The binder, an antibody Fv, covers a mostly helical surface of the cellobiose-specific IIA component of a PTS system from the Terrabacteria group, where methionines and glycines lie among charged side chains.

Target sequence: MEEEKSPMTGMTQEEKDEYVMGKAMDIIMGSGDARLHASKAMDHIAKGELDEAKAELKEADKLQAEAHNVQTEMIQGDIRGGDEKMGYYVLFAHAQDTLMTIQVEINMTKSMLKIAKNYEKRLADLEAKVQG

Starting design: VH: QVQLVQSGAEVKKPGASVKVSCKAFGYTFTRWAMHWVRQAPGQGLEWVGWINPDNGETNYAQKFQGRVTMTRDTSISTAYMELSRLRSDDTAVYYCAREVGWFDSRHALGYWGQGTMVTVSS VL: DIQMTQSPSSVSASVGDRVTIACRASQWIVTVLNWYQQRPGKAPQLLIYAAFMLASGVPSRFSGSGSGTDFTLTINSLQPEDFATYYCQQALNGILTFGGGTKLEIK

Co-folded model of the target and the binder:
Amino acid sequence: MEEEKSPMTGMTQEEKDEYVMGKAMDIIMGSGDARLHASKAMDHIAKGELDEAKAELKEADKLQAEAHNVQTEMIQGDIRGGDEKMGYYVLFAHAQDTLMTIQVEINMTKSMLKIAKNYEKRLADLEAKVQG
Amino acid sequence: QVQLVQSGAEVKKPGASVKVSCKAFGYTFTRWAMHWVRQAPGQGLEWVGWINPDNGETNYAQKFQGRVTMTRDTSISTAYMELSRLRSDDTAVYYCAREVGWFDSRHALGYWGQGTMVTVSS
Amino acid sequence: DIQMTQSPSSVSASVGDRVTIACRASQWIVTVLNWYQQRPGKAPQLLIYAAFMLASGVPSRFSGSGSGTDFTLTINSLQPEDFATYYCQQALNGILTFGGGTKLEIK
Repeated sequence: MEEEKSPMTGMTQEEKDEYVMGKAMDIIMGSGDARLHASKAMDHIAKGELDEAKAELKEADKLQAEAHNVQTEMIQGDIRGGDEKMGYYVLFAHAQDTLMTIQVEINMTKSMLKIAKNYEKRLADLEAKVQG
Repeated sequence: QVQLVQSGAEVKKPGASVKVSCKAFGYTFTRWAMHWVRQAPGQGLEWVGWINPDNGETNYAQKFQGRVTMTRDTSISTAYMELSRLRSDDTAVYYCAREVGWFDSRHALGYWGQGTMVTVSS
Repeated sequence: DIQMTQSPSSVSASVGDRVTIACRASQWIVTVLNWYQQRPGKAPQLLIYAAFMLASGVPSRFSGSGSGTDFTLTINSLQPEDFATYYCQQALNGILTFGGGTKLEIK
């Protein structure tokens, strides 16, 4: 059984600083990319392109989950302490803010998709009842 | 102290190949991506690609696909870039460069070799 | 590939001046933009990463800003050693693209 080791084990302070900054940027970049897909999904909803919106939201979810996993791993390492204790970095705090606000944007876009699908179904039902 | 030391200048004829080396000092060679960047005389910087020295994975700029091969020898902490079917417009200084971070999204090149001049003339 | 457009291509300035160099990406690159300084005959040196973070040892007269597609490098109170060529660089999806460079010359 291989012993689990953090990449932070044995790092100098300079190496640790760059590692934490890098992880913060990974969260910002991944969550930002997820937001781009959520924005595209909203554009599709506005045009009634609901299958395309769903596909964009699926990609947004994947990217956001990957960014969230990076955050979780860093927080859990900080809680464990020792070589994994990162302390406070302004950029990592910004990365967490970015992750949380973008999660809200994705969730709201998903809600808009559900509303649009409900109305599309109701319109289709009404159209089926109208004599043609 | 991180240091990258490159092989000496090369003069080649069109159609030949060149292999440039970059020896790394002062860090664990396998832990950081190594990039190659070139600069033609009087021109800007052009990214060629990177290699992951741990597993040998590479990522090349589309312009160089099929002509460039990046390798490494972990026993001597040395990265290599080989460019084949040389043309006169491949004349440039070729730099190796290491990222500041550990395989992260920044891809910021914090440590550079001294450069290797490759001249391609008929 | 993402195209990086730098402006101006050259600028003349005096010691003590404030200079701003612009870099525009052809698509949204979030905030990951790096800046390099290259003195004649030397390898490039990293100045700024992630649009605004100073690299180790870089003087505070250098600053960066921007996000998305529009980025700037500002040099406050130019010093003689600052006359060089400056490059921006993006790396979205691990594919690196440099701007064409901005040459900063003494007036």

All structures here are computed, and every statement about binding is a prediction drawn from a modelled interface, with nothing measured. Binder residues are marked VH or VL, unmarked residues belong to the target, and numbering is sequential along each chain.

The first candidate is VH D104R + VL W28L. The aspartate, in CDR-H3, rests against G22, and the tryptophan, in CDR-L1, against G32. The predicted effect on binding is unfavorable. No reliable pose emerges, and the pair alone cannot show which mutation is responsible.

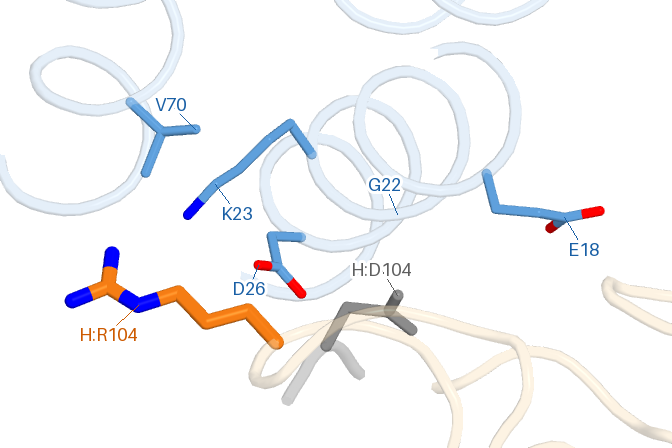
VH D104R laid onto the earlier pose near E18, G22, K23, D26 and V70, with the old side chain gray, the new one orange and target residues blue. In every panel, a dashed line is a polar contact in that particular model; a bond that most other predictions lack is treated as absent in the text.

VH D104E + VL M53I lengthens the acid lying against G22 and replaces a CDR-L2 methionine that grazes M21. Modelled binding moves downward from the start. The pose is uncertain, so contacts offer no explanation.

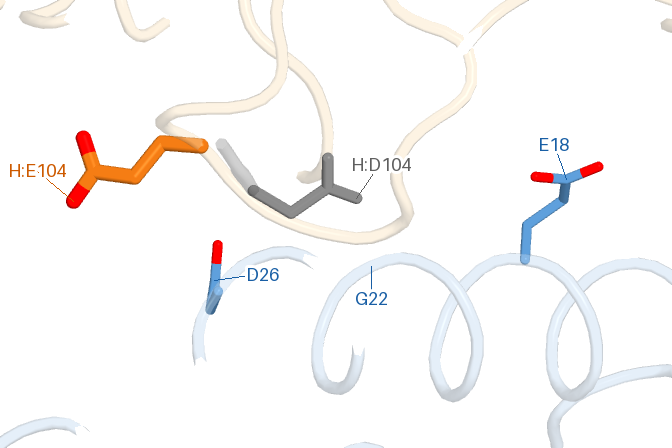
VH D104E laid onto the earlier pose, with E18, G22 and D26.

VL V30Q changes a CDR-L1 valine that sits against M29. When it is introduced, predicted binding declines. The binder has no dependable placement; a polar amide may be a poor partner for the methionine.

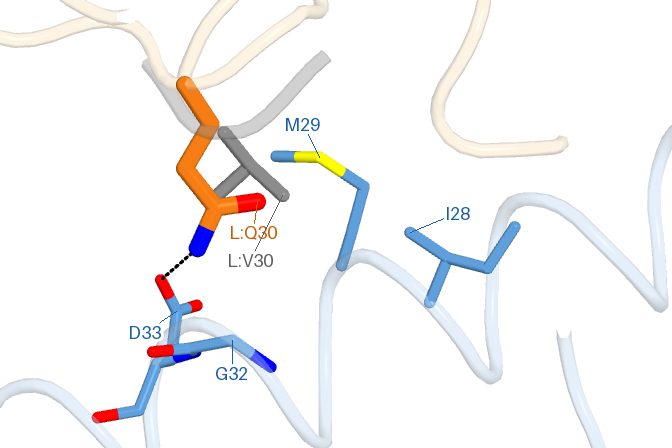
VL V30Q with I28, M29, G32 and D33.

VL W28L alone removes the ring that covers G32. Under this mutation, computed affinity goes down. The pose is again unsettled. Glycine leaves a flat patch on a helix, which a broad ring probably covers better than leucine, and this loss could account for the first candidate's result.

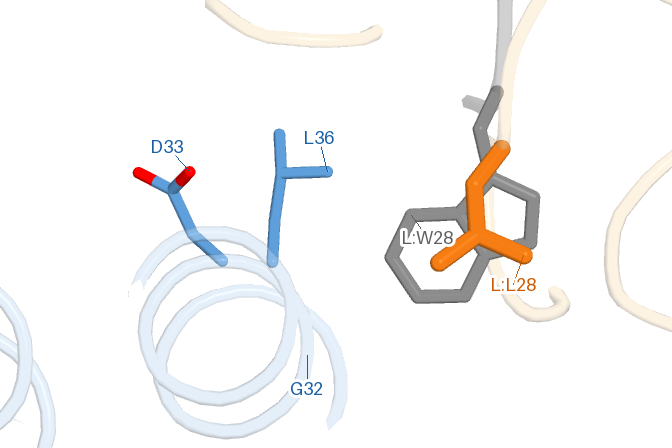
VL W28L with G32, D33 and L36.

VH S105G + VL F52L replaces a CDR-H3 serine that hydrogen-bonds to D26 and touches M29, along with a CDR-L2 phenylalanine that brushes L91. The candidate is expected to come out behind the start. It yields no trustworthy pose. Losing the hydroxyl is a plausible cause, though neither mutation is tested alone.

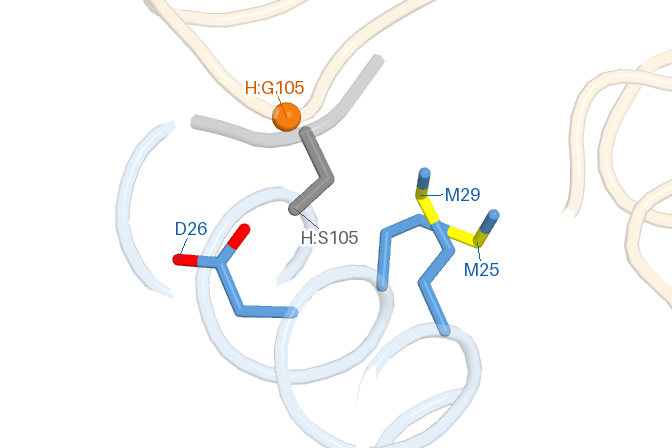
VH S105G with M25, D26 and M29.

VH F103S alters a CDR-H3 residue with no lasting target contact. Carrying it, the binder is predicted to bind better than the start, and it becomes the best design so far. The serine meets G22 and hydrogen-bonds to D26, and the pose shifts. VH H107 gains M25 and M29, while VH R106 loses its salt bridge and hydrogen bond to E18, and VH D104 leaves G22 to sit near the like-charged D26. The new contacts apparently outweigh these costs.

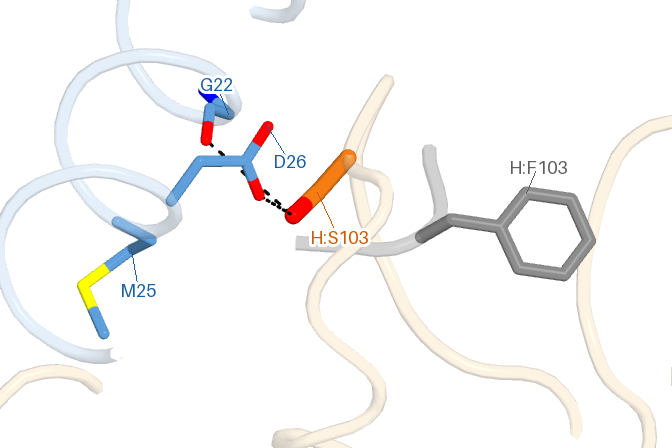
VH F103S with G22, M25 and D26, the old binder laid onto the new pose.

On that background comes VH G101F + VH D104R, both in CDR-H3. The glycine scarcely reaches E18, and the aspartate lies near the acidic E4 and D26. The predicted effect is strongly favorable, and both mutations are kept. The phenylalanine lies across M21, G22 and M25, the arginine grazes D26, and VH W102 loses contact with Y19. Added hydrophobic burial and relief of charge repulsion may both contribute, in unknown shares.

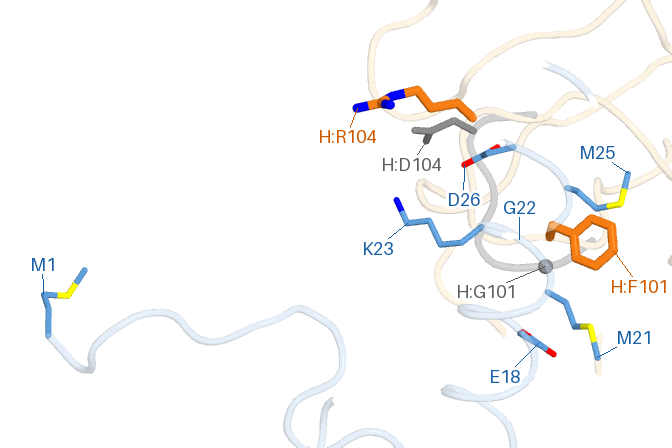
VH G101F + VH D104R with M1, E18, M21, G22, K23, M25 and D26.

VH S103F restores phenylalanine where serine touches G22. Relative to the best design so far, modelled binding moves neither up nor down, and serine stays. The ring only skims K23, VH W102 regains Y19, and VL V30 loses T98. Serine's earlier advantage thus seems to depend on the surrounding loop.

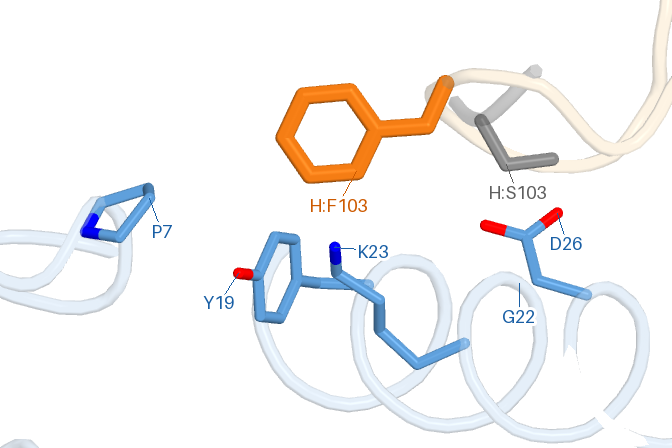
VH S103F with P7, Y19, G22, K23 and D26.

VL Y49G removes a framework tyrosine in light contact with M21 and L91. With this change, predicted binding declines. Glycine makes no stable contact, and VH S103 comes away from G22, suggesting that the tyrosine helps support CDR-H3.

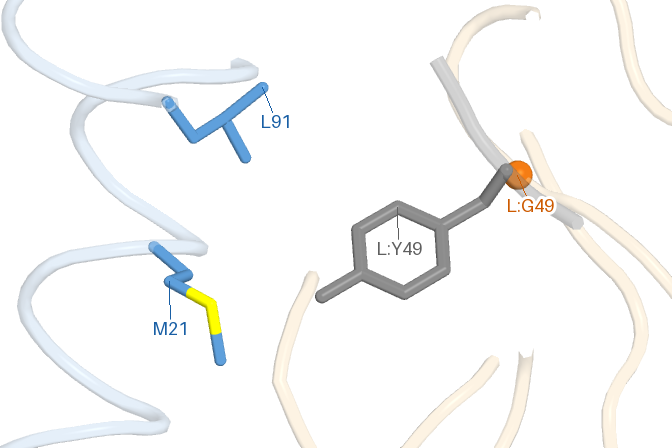
VL Y49G with M21 and L91.

VH V100L enlarges a CDR-H3 valine that has no consistent contact with the target. Computed affinity goes up, and the mutation is carried forward. Leucine only just reaches E18, too little to explain the gain.

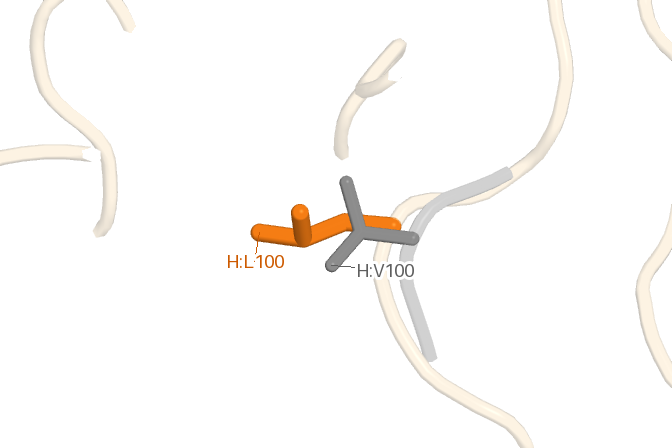
VH V100L, with no target residue close enough to draw.

VH S103R puts a long, charged side chain in place of the serine against G22. It is expected to finish behind the best design so far. Arginine finds no steady partner, VH S105 loses its hydrogen bond to the D26 backbone, and VL Q27 loses L36. Since phenylalanine is tolerated here, charge or flexibility is a likelier cause than bulk alone.

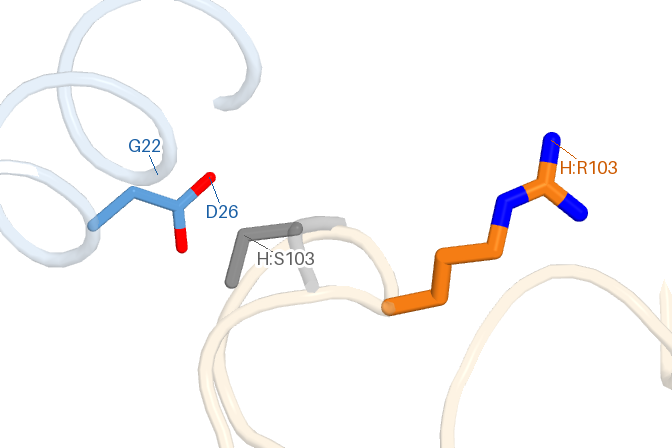
VH S103R with G22 and D26.

VH L100I + VH S105T introduces beta-branching at the leucine near E18 and at the serine hydrogen-bonded to D26. Carrying both, the binder is predicted to bind worse. Isoleucine loses touch with the target. Threonine presses on D26 and M29 and keeps some hydrogen bonding, but not the bond to the D26 backbone. Either mutation could be responsible.

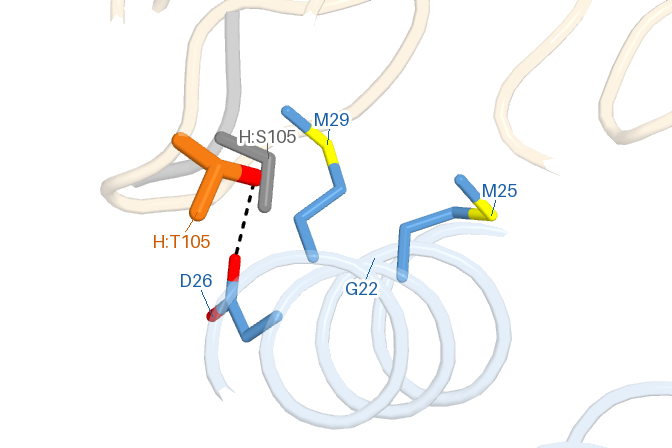
VH S105T with G22, M25, D26 and M29.

VH R98E reverses a charge at the base of CDR-H3, where arginine lightly touches E18. The modelled effect is unfavorable. Glutamate makes no lasting contact, VH F101 loses E18, and VH S105 gains M29 but gives up its bond to the D26 backbone. Repulsion from E18 may displace the loop.

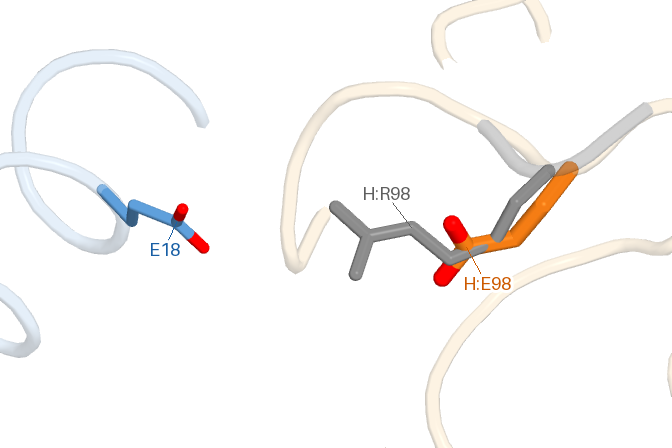
VH R98E with E18.

VH S103N swaps the serine on G22 for an amide. Predicted binding moves neither way, so serine is retained. Asparagine hydrogen-bonds to D26 and the G22 backbone, while VH S105 settles against D26 and M29 but loses its bond to the D26 backbone. The gains and the loss may cancel.

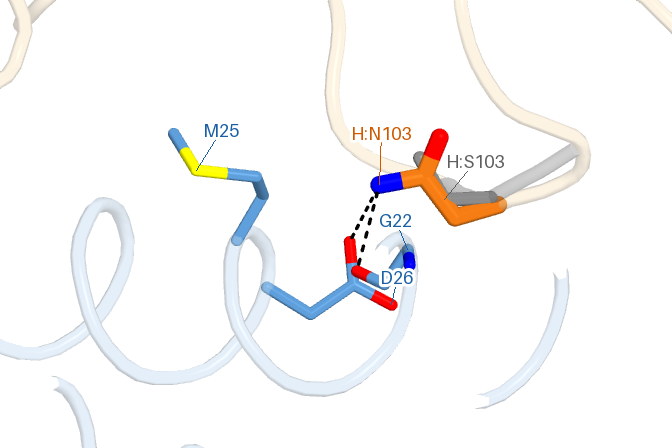
VH S103N with G22, M25 and D26.

VL L92I reshapes a CDR-L3 leucine that contacts M29, G32 and L36. When it enters the best design so far, computed binding declines. Isoleucine keeps only G32, VL Q27 and VL N93 both lose L36, and the VL N93 backbone no longer bonds to D33. Branching nearer the backbone probably fits this spot poorly.

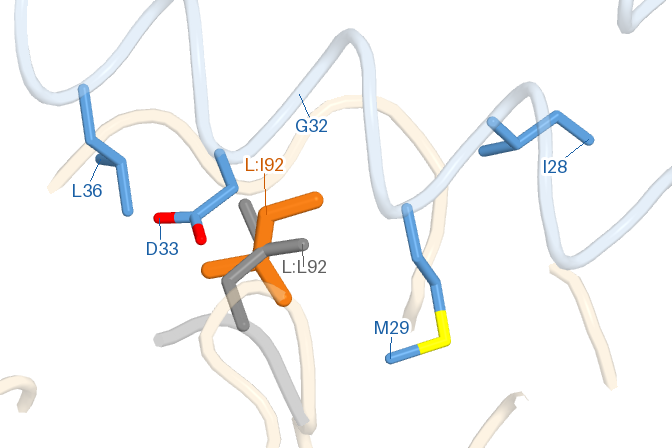
VL L92I with I28, M29, G32, D33 and L36.

VL W28Y changes the tryptophan that now lies against R35. Under this mutation, predicted affinity holds steady, and tryptophan stays. Tyrosine makes the same contact, so either aromatic face appears sufficient.

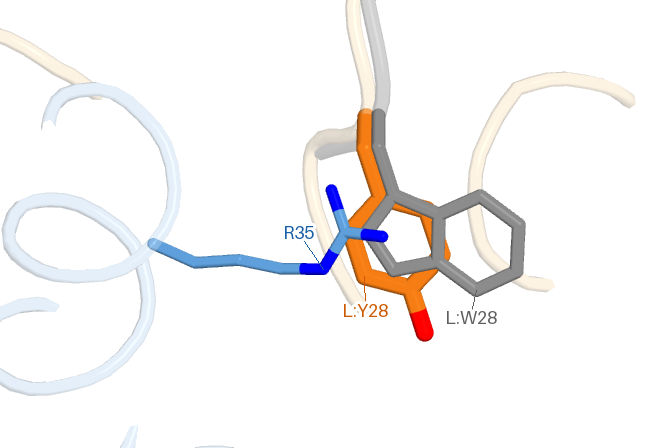
VL W28Y with R35.

The best design overall carries VH V100L + VH G101F + VH F103S + VH D104R. It has a confidently modelled interface and is predicted to bind far better than the start.

Final design: VH: QVQLVQSGAEVKKPGASVKVSCKAFGYTFTRWAMHWVRQAPGQGLEWVGWINPDNGETNYAQKFQGRVTMTRDTSISTAYMELSRLRSDDTAVYYCARELFWSRSRHALGYWGQGTMVTVSS VL: DIQMTQSPSSVSASVGDRVTIACRASQWIVTVLNWYQQRPGKAPQLLIYAAFMLASGVPSRFSGSGSGTDFTLTINSLQPEDFATYYCQQALNGILTFGGGTKLEIK

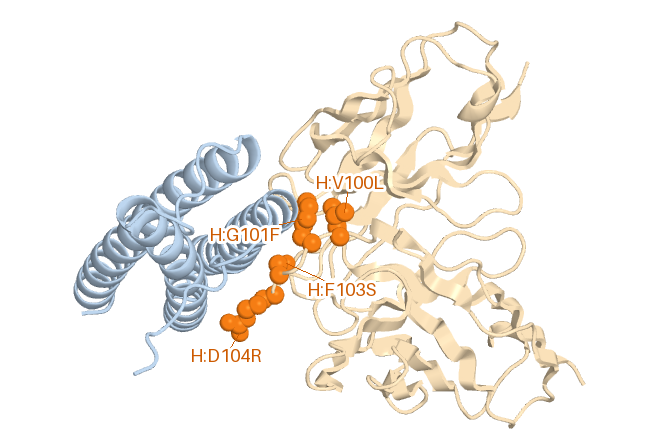
The final complex, with the target pale blue, the binder pale orange and side chains that differ from the start as orange spheres.

The predictions favor a binder that covers the target's methionine-rich helix with nonpolar side chains and offers hydrogen bonds to D26. In CDR-H3, that means VH F101 over M21, G22 and M25 together with VH R104 beside D26, plus VH H107 on M25 and M29, VH W102 on M11 and Y19, and VH S105 bonded to D26. Leucine is preferred to valine at VH 100. VH 103 accepts serine, asparagine or, in the remodelled loop, phenylalanine.

Further along the helix, the predictions favor an aromatic ring at VL 28, leucine at VL 92 against M29, G32 and L36, and valine over glutamine at VL 30. They argue against glutamate at VH 98, arginine at VH 103 and removal of the framework side chain at VL Y49. Less certainly, because the evidence comes from paired mutations, they also discourage an acid at VH 104 and replacement of VH S105.